# Shaping a minibinder against thiamine diphosphokinase

The binder covered a patch of thiamine diphosphokinase from Eubacteriales where strands, loops and helices met. The surface combined nonpolar side chains, a tyrosine, acidic residues and a stretch of exposed backbone.

Target sequence: MKVLIIANGEIKDIQKVKAMLPQVDYVICADGGVRHARELGVVPDLMVGDFDSLPDEVLQEYSMAGIPIKRYPMDKDKTDMQIAVDTAIEMGASQVFLVGTFGSRWDHSYANMLMLYRLARRGIKAQILDSHNVVMVSSGKVEIEGEIGQTLSLLPLGGDVRILRTDGLKYPIVDGILPLDFPYGVSNVLVKPRAEVHVGSGWVMVVIARD

Starting binder, 94 residues: SKKEKRQIERTFSKFFSELQKLFEAGDLEGVEKILKEFMDFTARHSGDKSTAKFFRKEFKDIAHSSDDAEKFREFKRLFWRMKFFIEIYLEEQR

Here is the predicted structure of the unmutated complex.
């Protein structure tokens, strides 16, 4: 089961999100992400948040159509995004896509990136599809598809990372450590349309620039 | 009664568990049969008749598809919508 989570952040390239919809089995809207679903012409399968900014008529229409609406954090310690992610985990999702994850609030953006770690440590393939970036997290083999010349960064997450080897990168890493406090893996470059990163220990965040 | 309410909740939980197993097994015929029973039970025992009518209409529309792969995918989508909706409804009754 492939789950799309649409959050309240900016989506500049709505057509790329629209193009992926045929691959998606279930759509969850977190908070104001329902505005993006409406622009996409997609009816959400689950809505999570308070929805104070929606007209009551629209909210009632969704409810009468049998769309489940979780209107408050059932756990006050969880964000709407985390509730959406945990729901996808409960459903047995094999893959999760997160869109609308970044905006002006860095704290929300950072928390959303941590959801990739939450999914990855459970063996669930997950990606943030941002306007300018594709982001993923892994502790094993990472296969990356992109365009030659595209910027790719390798960032440690949670601790130091041992990289056994890379393939298809301008600045290869062979049995090297990415220290948590020394991000020398930033701004690497794809030299093949497919690249690989082999993690020996720890968790790596892979960021692929879309510009 | 309280006894009847608990029995209804147990029946919903049994439907949830059975359907999840049938989806995991890829058993389209079993899914369609048990999901129909689940729809009928929902119509009799949920407090929201308009929502139950909407779920039944969606079930009917999916059941008329001639594409088995699409039917299985759409039944799974409908099942999860219903499961979460009913769980929220039951929680509100407490």
């Amino acid at each position: 089961m492939k789950v799309l989570i649409i959050a309240n952040g900016e989506i500049k390239d709505i057509q790329k999100v629209k193009a992926m919809l045929p691959q998606v089995d279930y759509v969850i809207c977190a908070d104001g992400g329902v505005r993006h679903a409406r622009e996409l012409g997609v009816v959400p399968d689950l809505m999570v948040g308070d929805f104070d900014s929606l007209p009551d008529e629209v909210l009632q229409e969704y409810s009468m159509a049998g769309i489940p609406i979780k209107r408050y954090p059932m756990d006050k310690d969880k964000t709407d995004m985390q509730i959406a992610v945990d729901t996808a985990i409960e459903m047995g999702a094999s893959q999760v896509f997160l869109v609308g994850t970044f905006g002006s609030r860095w704290d929300h953006s950072y928390a959303n990136m941590l959801m990739l770690y939450r999914l990855a440590r459970r063996g669930i393939k997950a990606q943030i599809l941002d306007s300018h970036n594709v982001v993923m997290v892994s502790s094993g083999k990472v296969e990356i598809e992109g365009e030659i010349g595209q910027t790719l960064s390798l960032l440690p997450l949670g601790g130091d990372v041992r990289i056994l080897r890379t393939d298809g990168l301008k600045y290869p890493i062979v049995d090297g450590i990415l220290p948590l406090d020394f991000p020398y893996g930033v701004s690497n470059v794809l030299v093949k349309p497919r690249a690989e990163v082999h993690v020996g220990s720890g968790w790596v965040m892979v960021v692929i620039a879309r510009d | 009664s309280k006894k009847e309410k608990r029995q209804i909740e147990r029946t919903f939980s049994k439907f949830f568990s059975e359907l999840q197993k049938l989806f995991e097994a890829g058993d389209l015929e079993g899914v369609e049969k048990i999901l129909k029973e689940f729809m009928d039970f929902t119509a009799r025992h949920s407090g929201d008749k308009s929502t139950a009518k909407f779920f039944r209409k969606e079930f009917k529309d999916i059941a008329h598809s001639s594409d088995d792969a699409e039917k299985f995918r759409e039944f799974k989508r409908l099942f999860w919508r219903m499961k979460f909706f009913i769980e929220i409804y039951l929680e509100e009754q407490r």

The binder's third helix lay against target A65 and G66. Its fourth helix crossed target Y26, P68 and M91 and formed salt bridges with target D45 and E90. All structures and outcomes described here were computed, and none was measured. Each candidate was built from the current lead and compared with it, and its substitutions were carried forward only where stated.

## The exposed backbone and the fourth helix

The first candidate changed F to Y at position 55 and F to H at position 72. The modelled interface improved, and both were kept. Binder Y55 still lay against target G66 and added a hydrogen bond to its backbone, while binder S50 and T51 gained bonds to the backbone of target M64. Position 72 made no lasting contact, so the new hydroxyl was the likelier cause, though it was not tested alone.

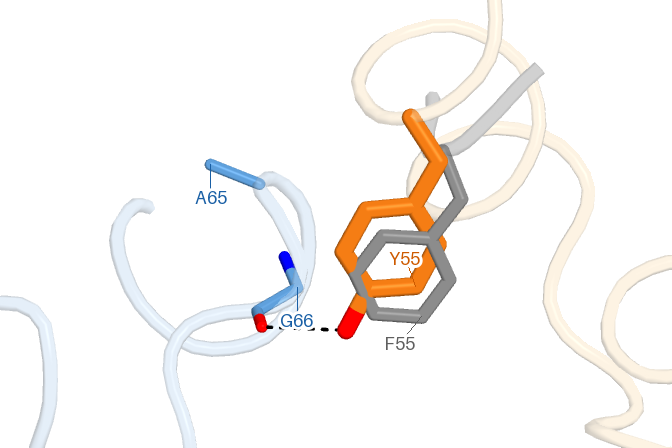
F to Y at position 55, with the old side chain in gray, the new one in orange, and target A65 and G66 in blue. Here and below, any dashes link polar atoms that lie close in one sampled model; the text counts only contacts that most of the models share.

Changing S to A at position 50 and R to T at position 81 gave a predicted loss. Alanine gave up serine's bond to target M64. Threonine hydrogen-bonded to target Y26, but lacked arginine's salt bridge to target D45 and its contact with I67. Either change could have contributed.

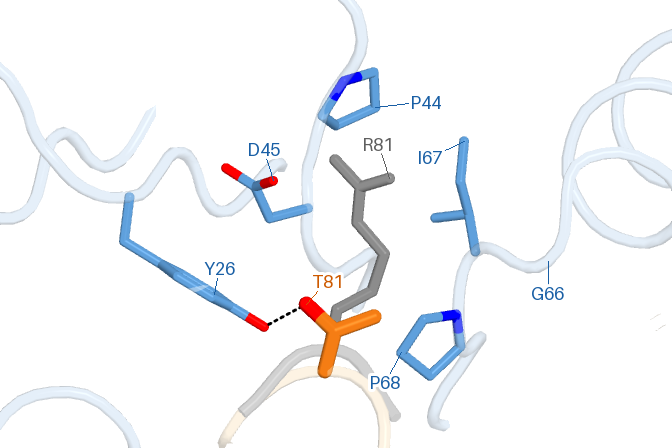
R to T at position 81, beside target Y26, D45, I67 and P68.

With S to T at position 50 and F to M at position 84, the candidate ranked far worse. Binder T50 only grazed target M64, and binder T51 lost its backbone-to-backbone bond there. The flexible methionine reached target L46 but left Y26 and M91, suggesting a looser fit along both helices.

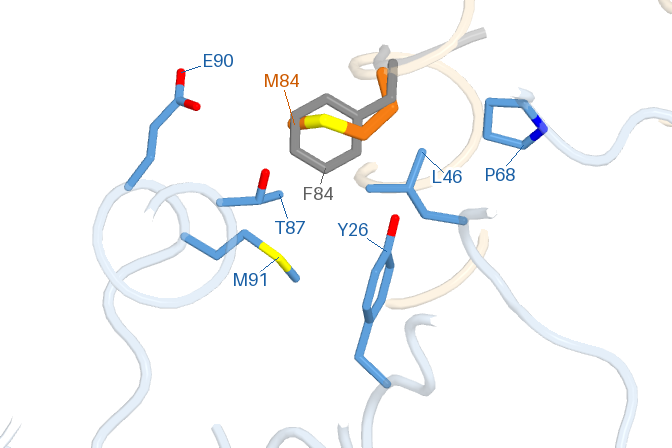
F to M at position 84, among target Y26, L46, P68, T87 and M91.

## The acidic residues

Substituting D to E at position 48 and R to E at position 81 was predicted to be very harmful. The binder could not be placed reliably, so its new contacts were unknown. Binder D48 had held no stable contact, whereas R81 had paired with target D45, which a glutamate would probably repel.

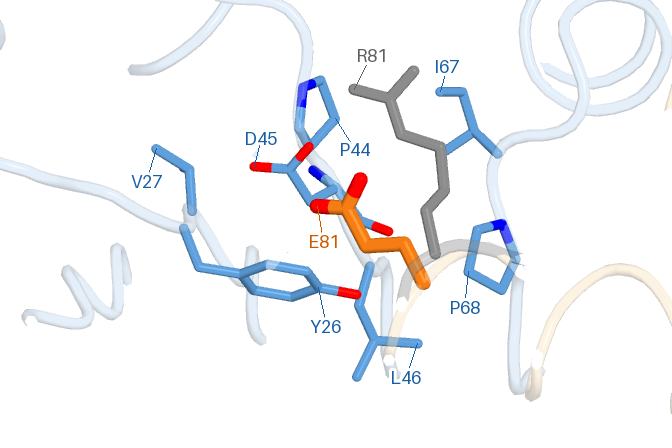
R to E at position 81, laid onto the current lead's pose near target Y26, D45 and P68.

A candidate with R to F at position 77 and K to Q at position 83 scored far below the current lead. Its position on the target was uncertain. The original residues had formed salt bridges with target D45 and E90, respectively, and removing both positive charges plausibly spoiled the match to this acidic surface.

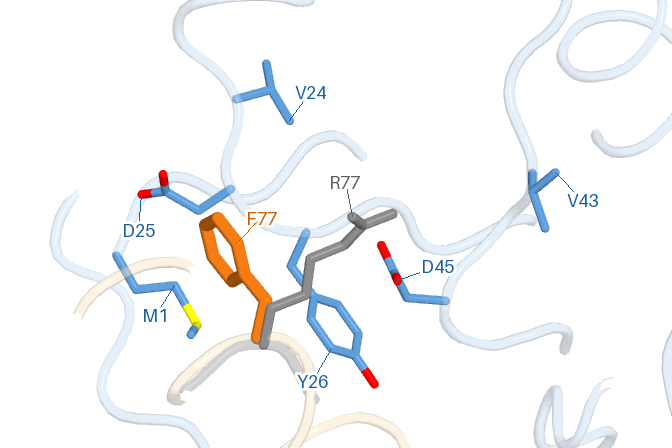
R to F at position 77, laid onto the current lead's pose near target D25, Y26 and D45.

## The nonpolar surface and its edges

On its own, F to L at position 54 ranked worse. Leucine stayed against target A65 but left M64, and binder S50 and T51 lost hydrogen bonds to that residue. New contacts between binder R77 and target D25 apparently did not offset the disturbance along the third helix.

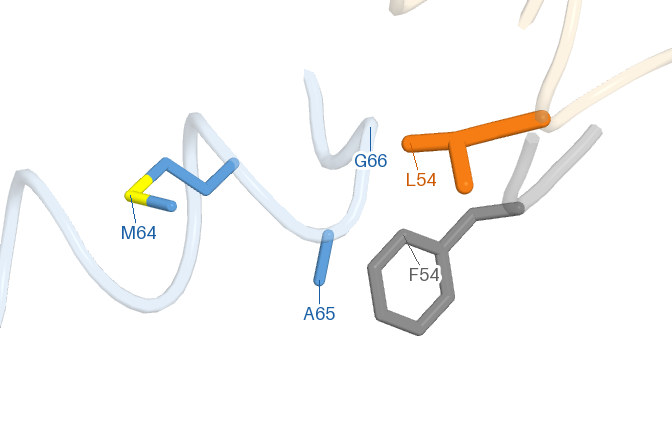
F to L at position 54, beside target M64, A65 and G66.

Combining F to K at position 54 with F to W at position 84 brought a large predicted loss. Lysine bonded to the backbone of target M64, but binder S50 and T51 lost bonds there. Tryptophan exchanged target Y26 for D45 and L46, perhaps because the larger ring sat differently. The two effects were not separated.

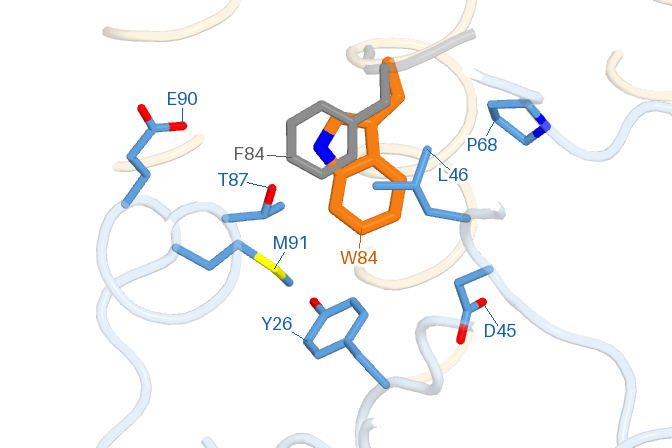
F to W at position 84, among target Y26, D45, L46 and P68.

After R to L at position 81 and I to Y at position 88, the modelled interface deteriorated sharply. No dependable arrangement of the complex emerged. Leucine could not retain the salt bridge to target D45, and tyrosine may have been too bulky where isoleucine had rested on target P68, I69 and K70.

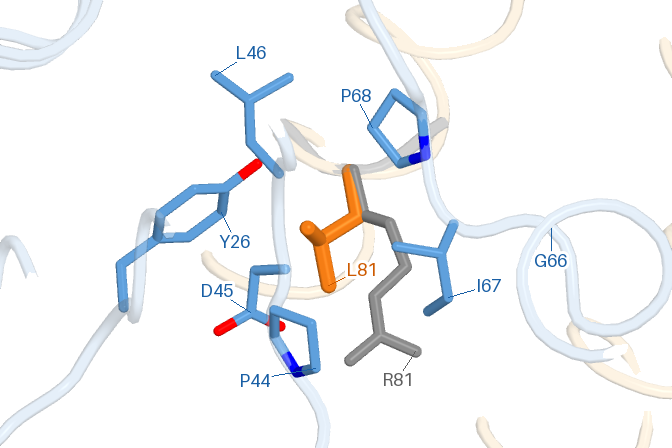
R to L at position 81, laid onto the current lead's pose near target D45, I67 and P68.

The single substitution K to V at position 83 was predicted to be harmful. Lysine had paired with target E90, while the short, uncharged valine found no lasting partner. This suggested that the salt bridge was useful.

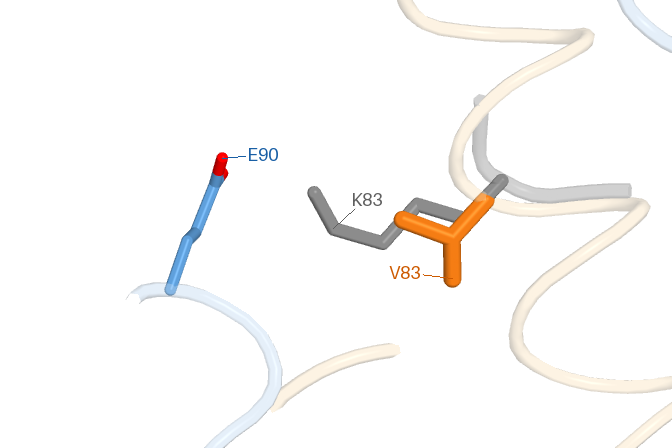
K to V at position 83, opposite target E90.

Next came K to E at position 49 with W to V at position 80, which ranked far worse. Tryptophan had spanned target M1, Y26, E90 and M91, of which valine reached only Y26. Bonds to target M64 also disappeared. Position 49 had no steady partner either way, so the lost coverage seemed the likelier cause, although the charge reversal may have mattered.

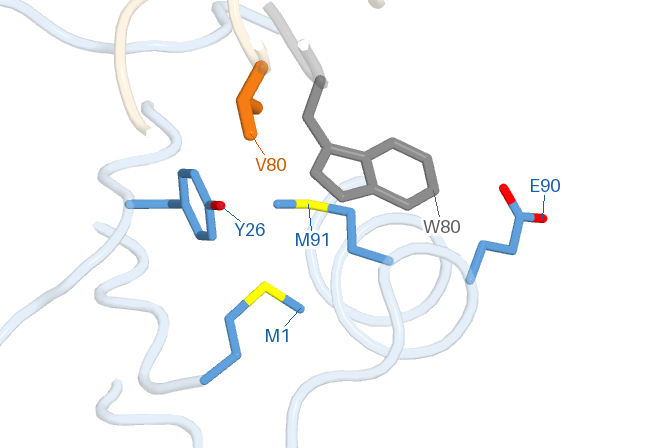
W to V at position 80, against target M1, Y26, E90 and M91.

## The third helix and its neighboring loop

Changing T to A at position 51 and F to A at position 54 produced a predicted gain, and this candidate became the current lead. Binder A51 kept the backbone-to-backbone bond with target M64, which needs no particular side chain, and binder A54 still touched target A65. Other contacts fell away, including the hydrogen bond from binder S50, so the contacts did not explain the gain.

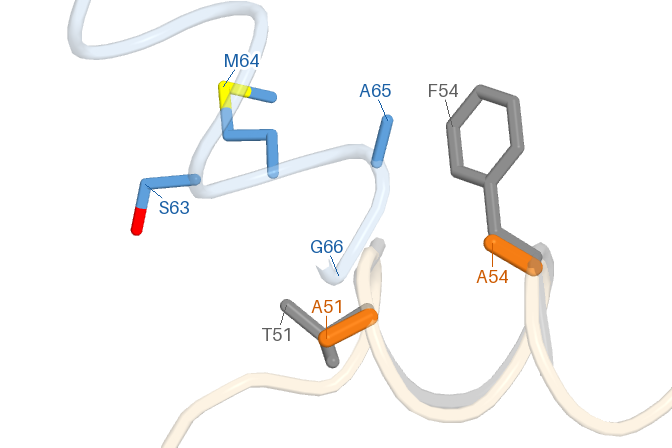
T to A at position 51 and F to A at position 54, along target S63 to G66.

The pairing of D to E at position 48 with Y to I at position 55 scored far below the current lead. Glutamate reached target Q60 with a hydrogen bond, but isoleucine scarcely met target G66 and lost the bond to its backbone. This was consistent with a useful role for tyrosine's reach and hydroxyl.

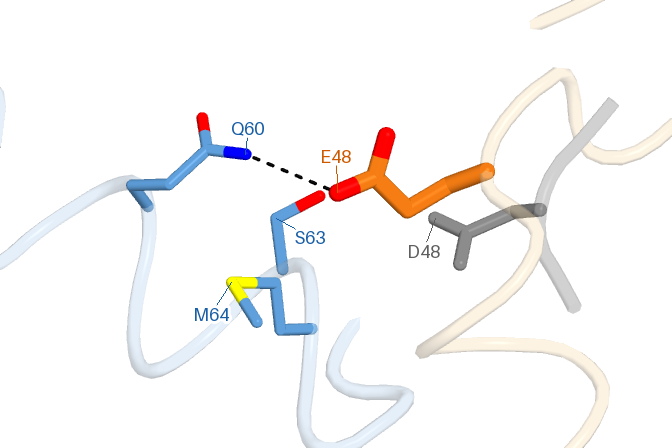
D to E at position 48, near target Q60, S63 and M64.

Tried alone, S to A at position 50 was predicted to be harmless, ranking about level, and was not adopted. Both residues touched target M64. Serine had already lost its hydrogen bond in the current lead, which probably left its hydroxyl dispensable.

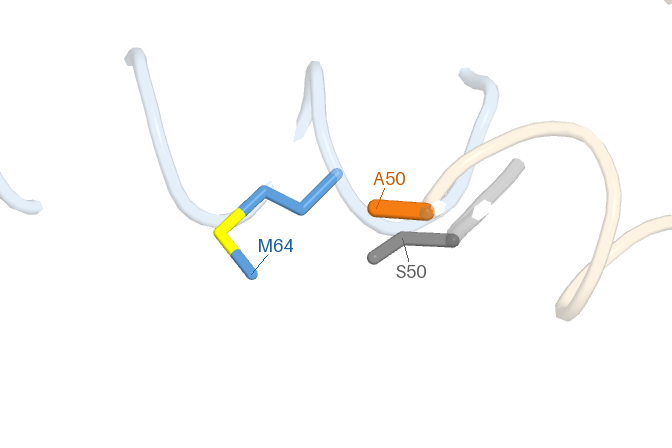
S to A at position 50, beside target M64.

## Around target Y26 and P68

Together, R to Q at position 81 and F to Y at position 84 caused a large predicted loss. Glutamine kept contact with target P68 but lost the salt bridge to D45. Tyrosine bonded to target E90 while leaving Y26 and L46, so its hydroxyl may have drawn the ring out of place.

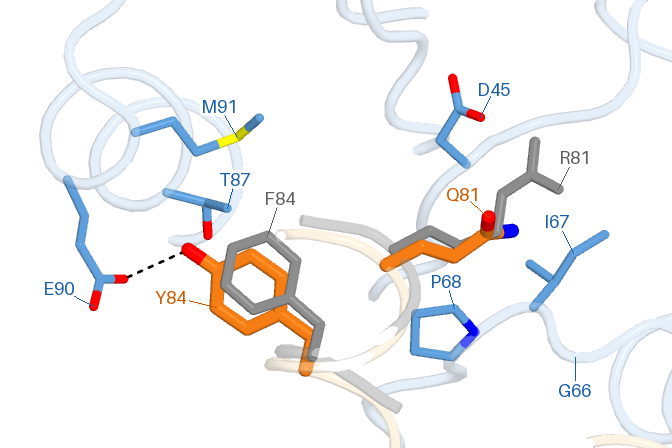
R to Q at position 81 and F to Y at position 84, near target D45, P68 and E90.

With S to K at position 13 and W to F at position 80, the ranking was essentially unchanged, and the current lead stayed. Position 13 made no persistent contact. Phenylalanine still covered target M1, Y26 and M91, suggesting that a smaller aromatic ring could do most of tryptophan's work.

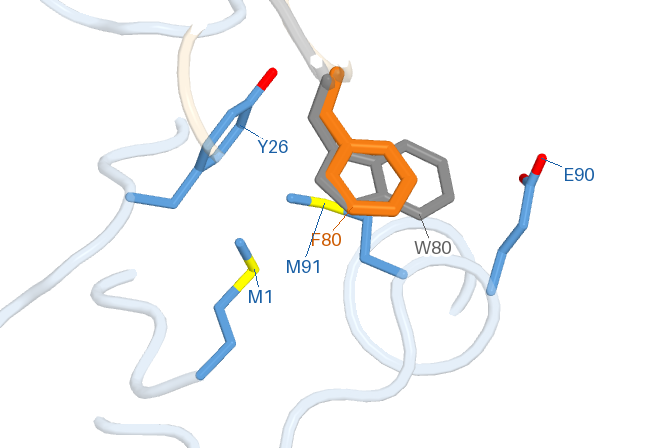
W to F at position 80, against target M1, Y26, E90 and M91.

The substitution F to H at position 84 was predicted to be helpful and was carried forward. Histidine preserved the contacts with target Y26, L46, P68, T87 and M91 and added a hydrogen bond to Y26. The backbone of binder W80 also gained a bond to that tyrosine. A compact polar ring apparently satisfied the target's hydroxyl without sacrificing the surrounding fit.

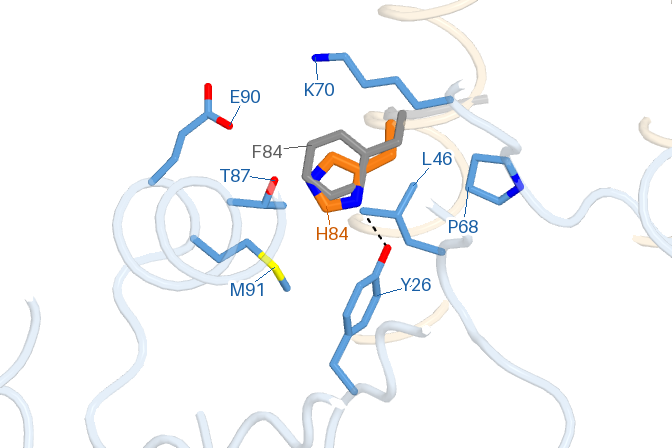
F to H at position 84, among target Y26, L46, P68, T87 and M91.

A candidate carrying W to F at position 80 and R to T at position 81 ranked worse. Phenylalanine retained the nonpolar contacts, but both positions lost their backbone bonds to target Y26, and position 81 lost its salt bridge to target D45. A new bridge from binder E91 to target K70 evidently did not compensate.

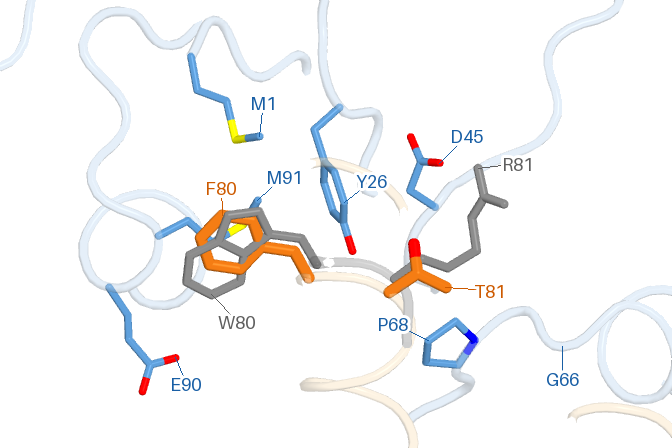
W to F at position 80 and R to T at position 81, near target M1, Y26, D45 and M91.

By itself, R to T at position 81 scored below the current lead. Threonine kept the backbone bond to target Y26 and the contact with P68, but could not pair with target D45. Binder W80 also lost its bond to target Y26. Arginine's charge and length probably mattered, as every candidate that replaced it had ranked lower.

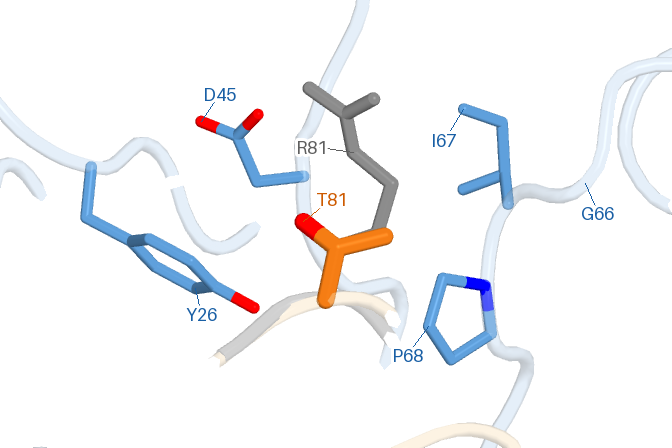
R to T at position 81, beside target Y26, D45 and P68.

## The whole interface

The best design combined F to Y at position 55, F to H at position 72, T to A at position 51, F to A at position 54 and F to H at position 84. It ranked far above the start, and its interface was predicted with confidence.

Final binder: SKKEKRQIERTFSKFFSELQKLFEAGDLEGVEKILKEFMDFTARHSGDKSAAKAYRKEFKDIAHSSDDAEKHREFKRLFWRMKHFIEIYLEEQR

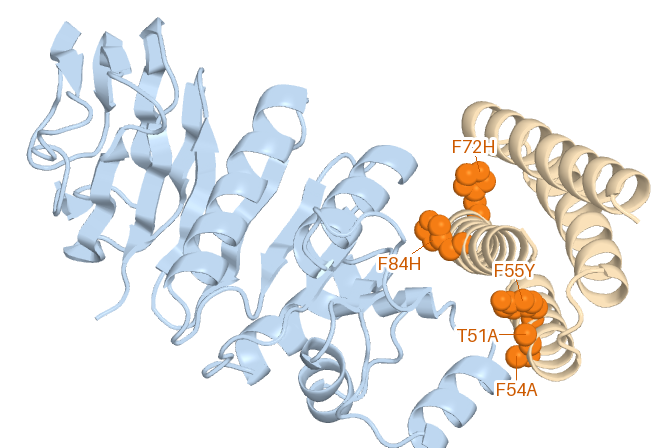
The final complex, with the target in pale blue, the binder in pale orange, and side chains that differ from the start as orange spheres.

On the binder's fourth helix, the predictions favored an aromatic residue at position 80, covering target M1, Y26 and M91, and histidine at 84, which combined a close fit with a hydrogen bond to target Y26. Around these they favored positive charges: arginine at 81 for target D45 and lysine at 83, which had paired with target E90 when tested. The best design also set binder R73 against target D25, binder R77 against target D45, and binder I88 across target P68 to K70, though none of these was tested alone.

On the third helix, the predictions favored tyrosine at 55, bonded to the backbone of target G66, and alanines at 51 and 54 as a pair. Position 50 accepted serine or alanine once that pair was present.

The clearest choices to avoid were threonine at 81, valine at 83 and leucine at 54, each predicted to be harmful alone. Paired substitutions also argued, less directly, against other replacements of arginine at 81, valine at 80, isoleucine at 55, and methionine, tryptophan or tyrosine at 84.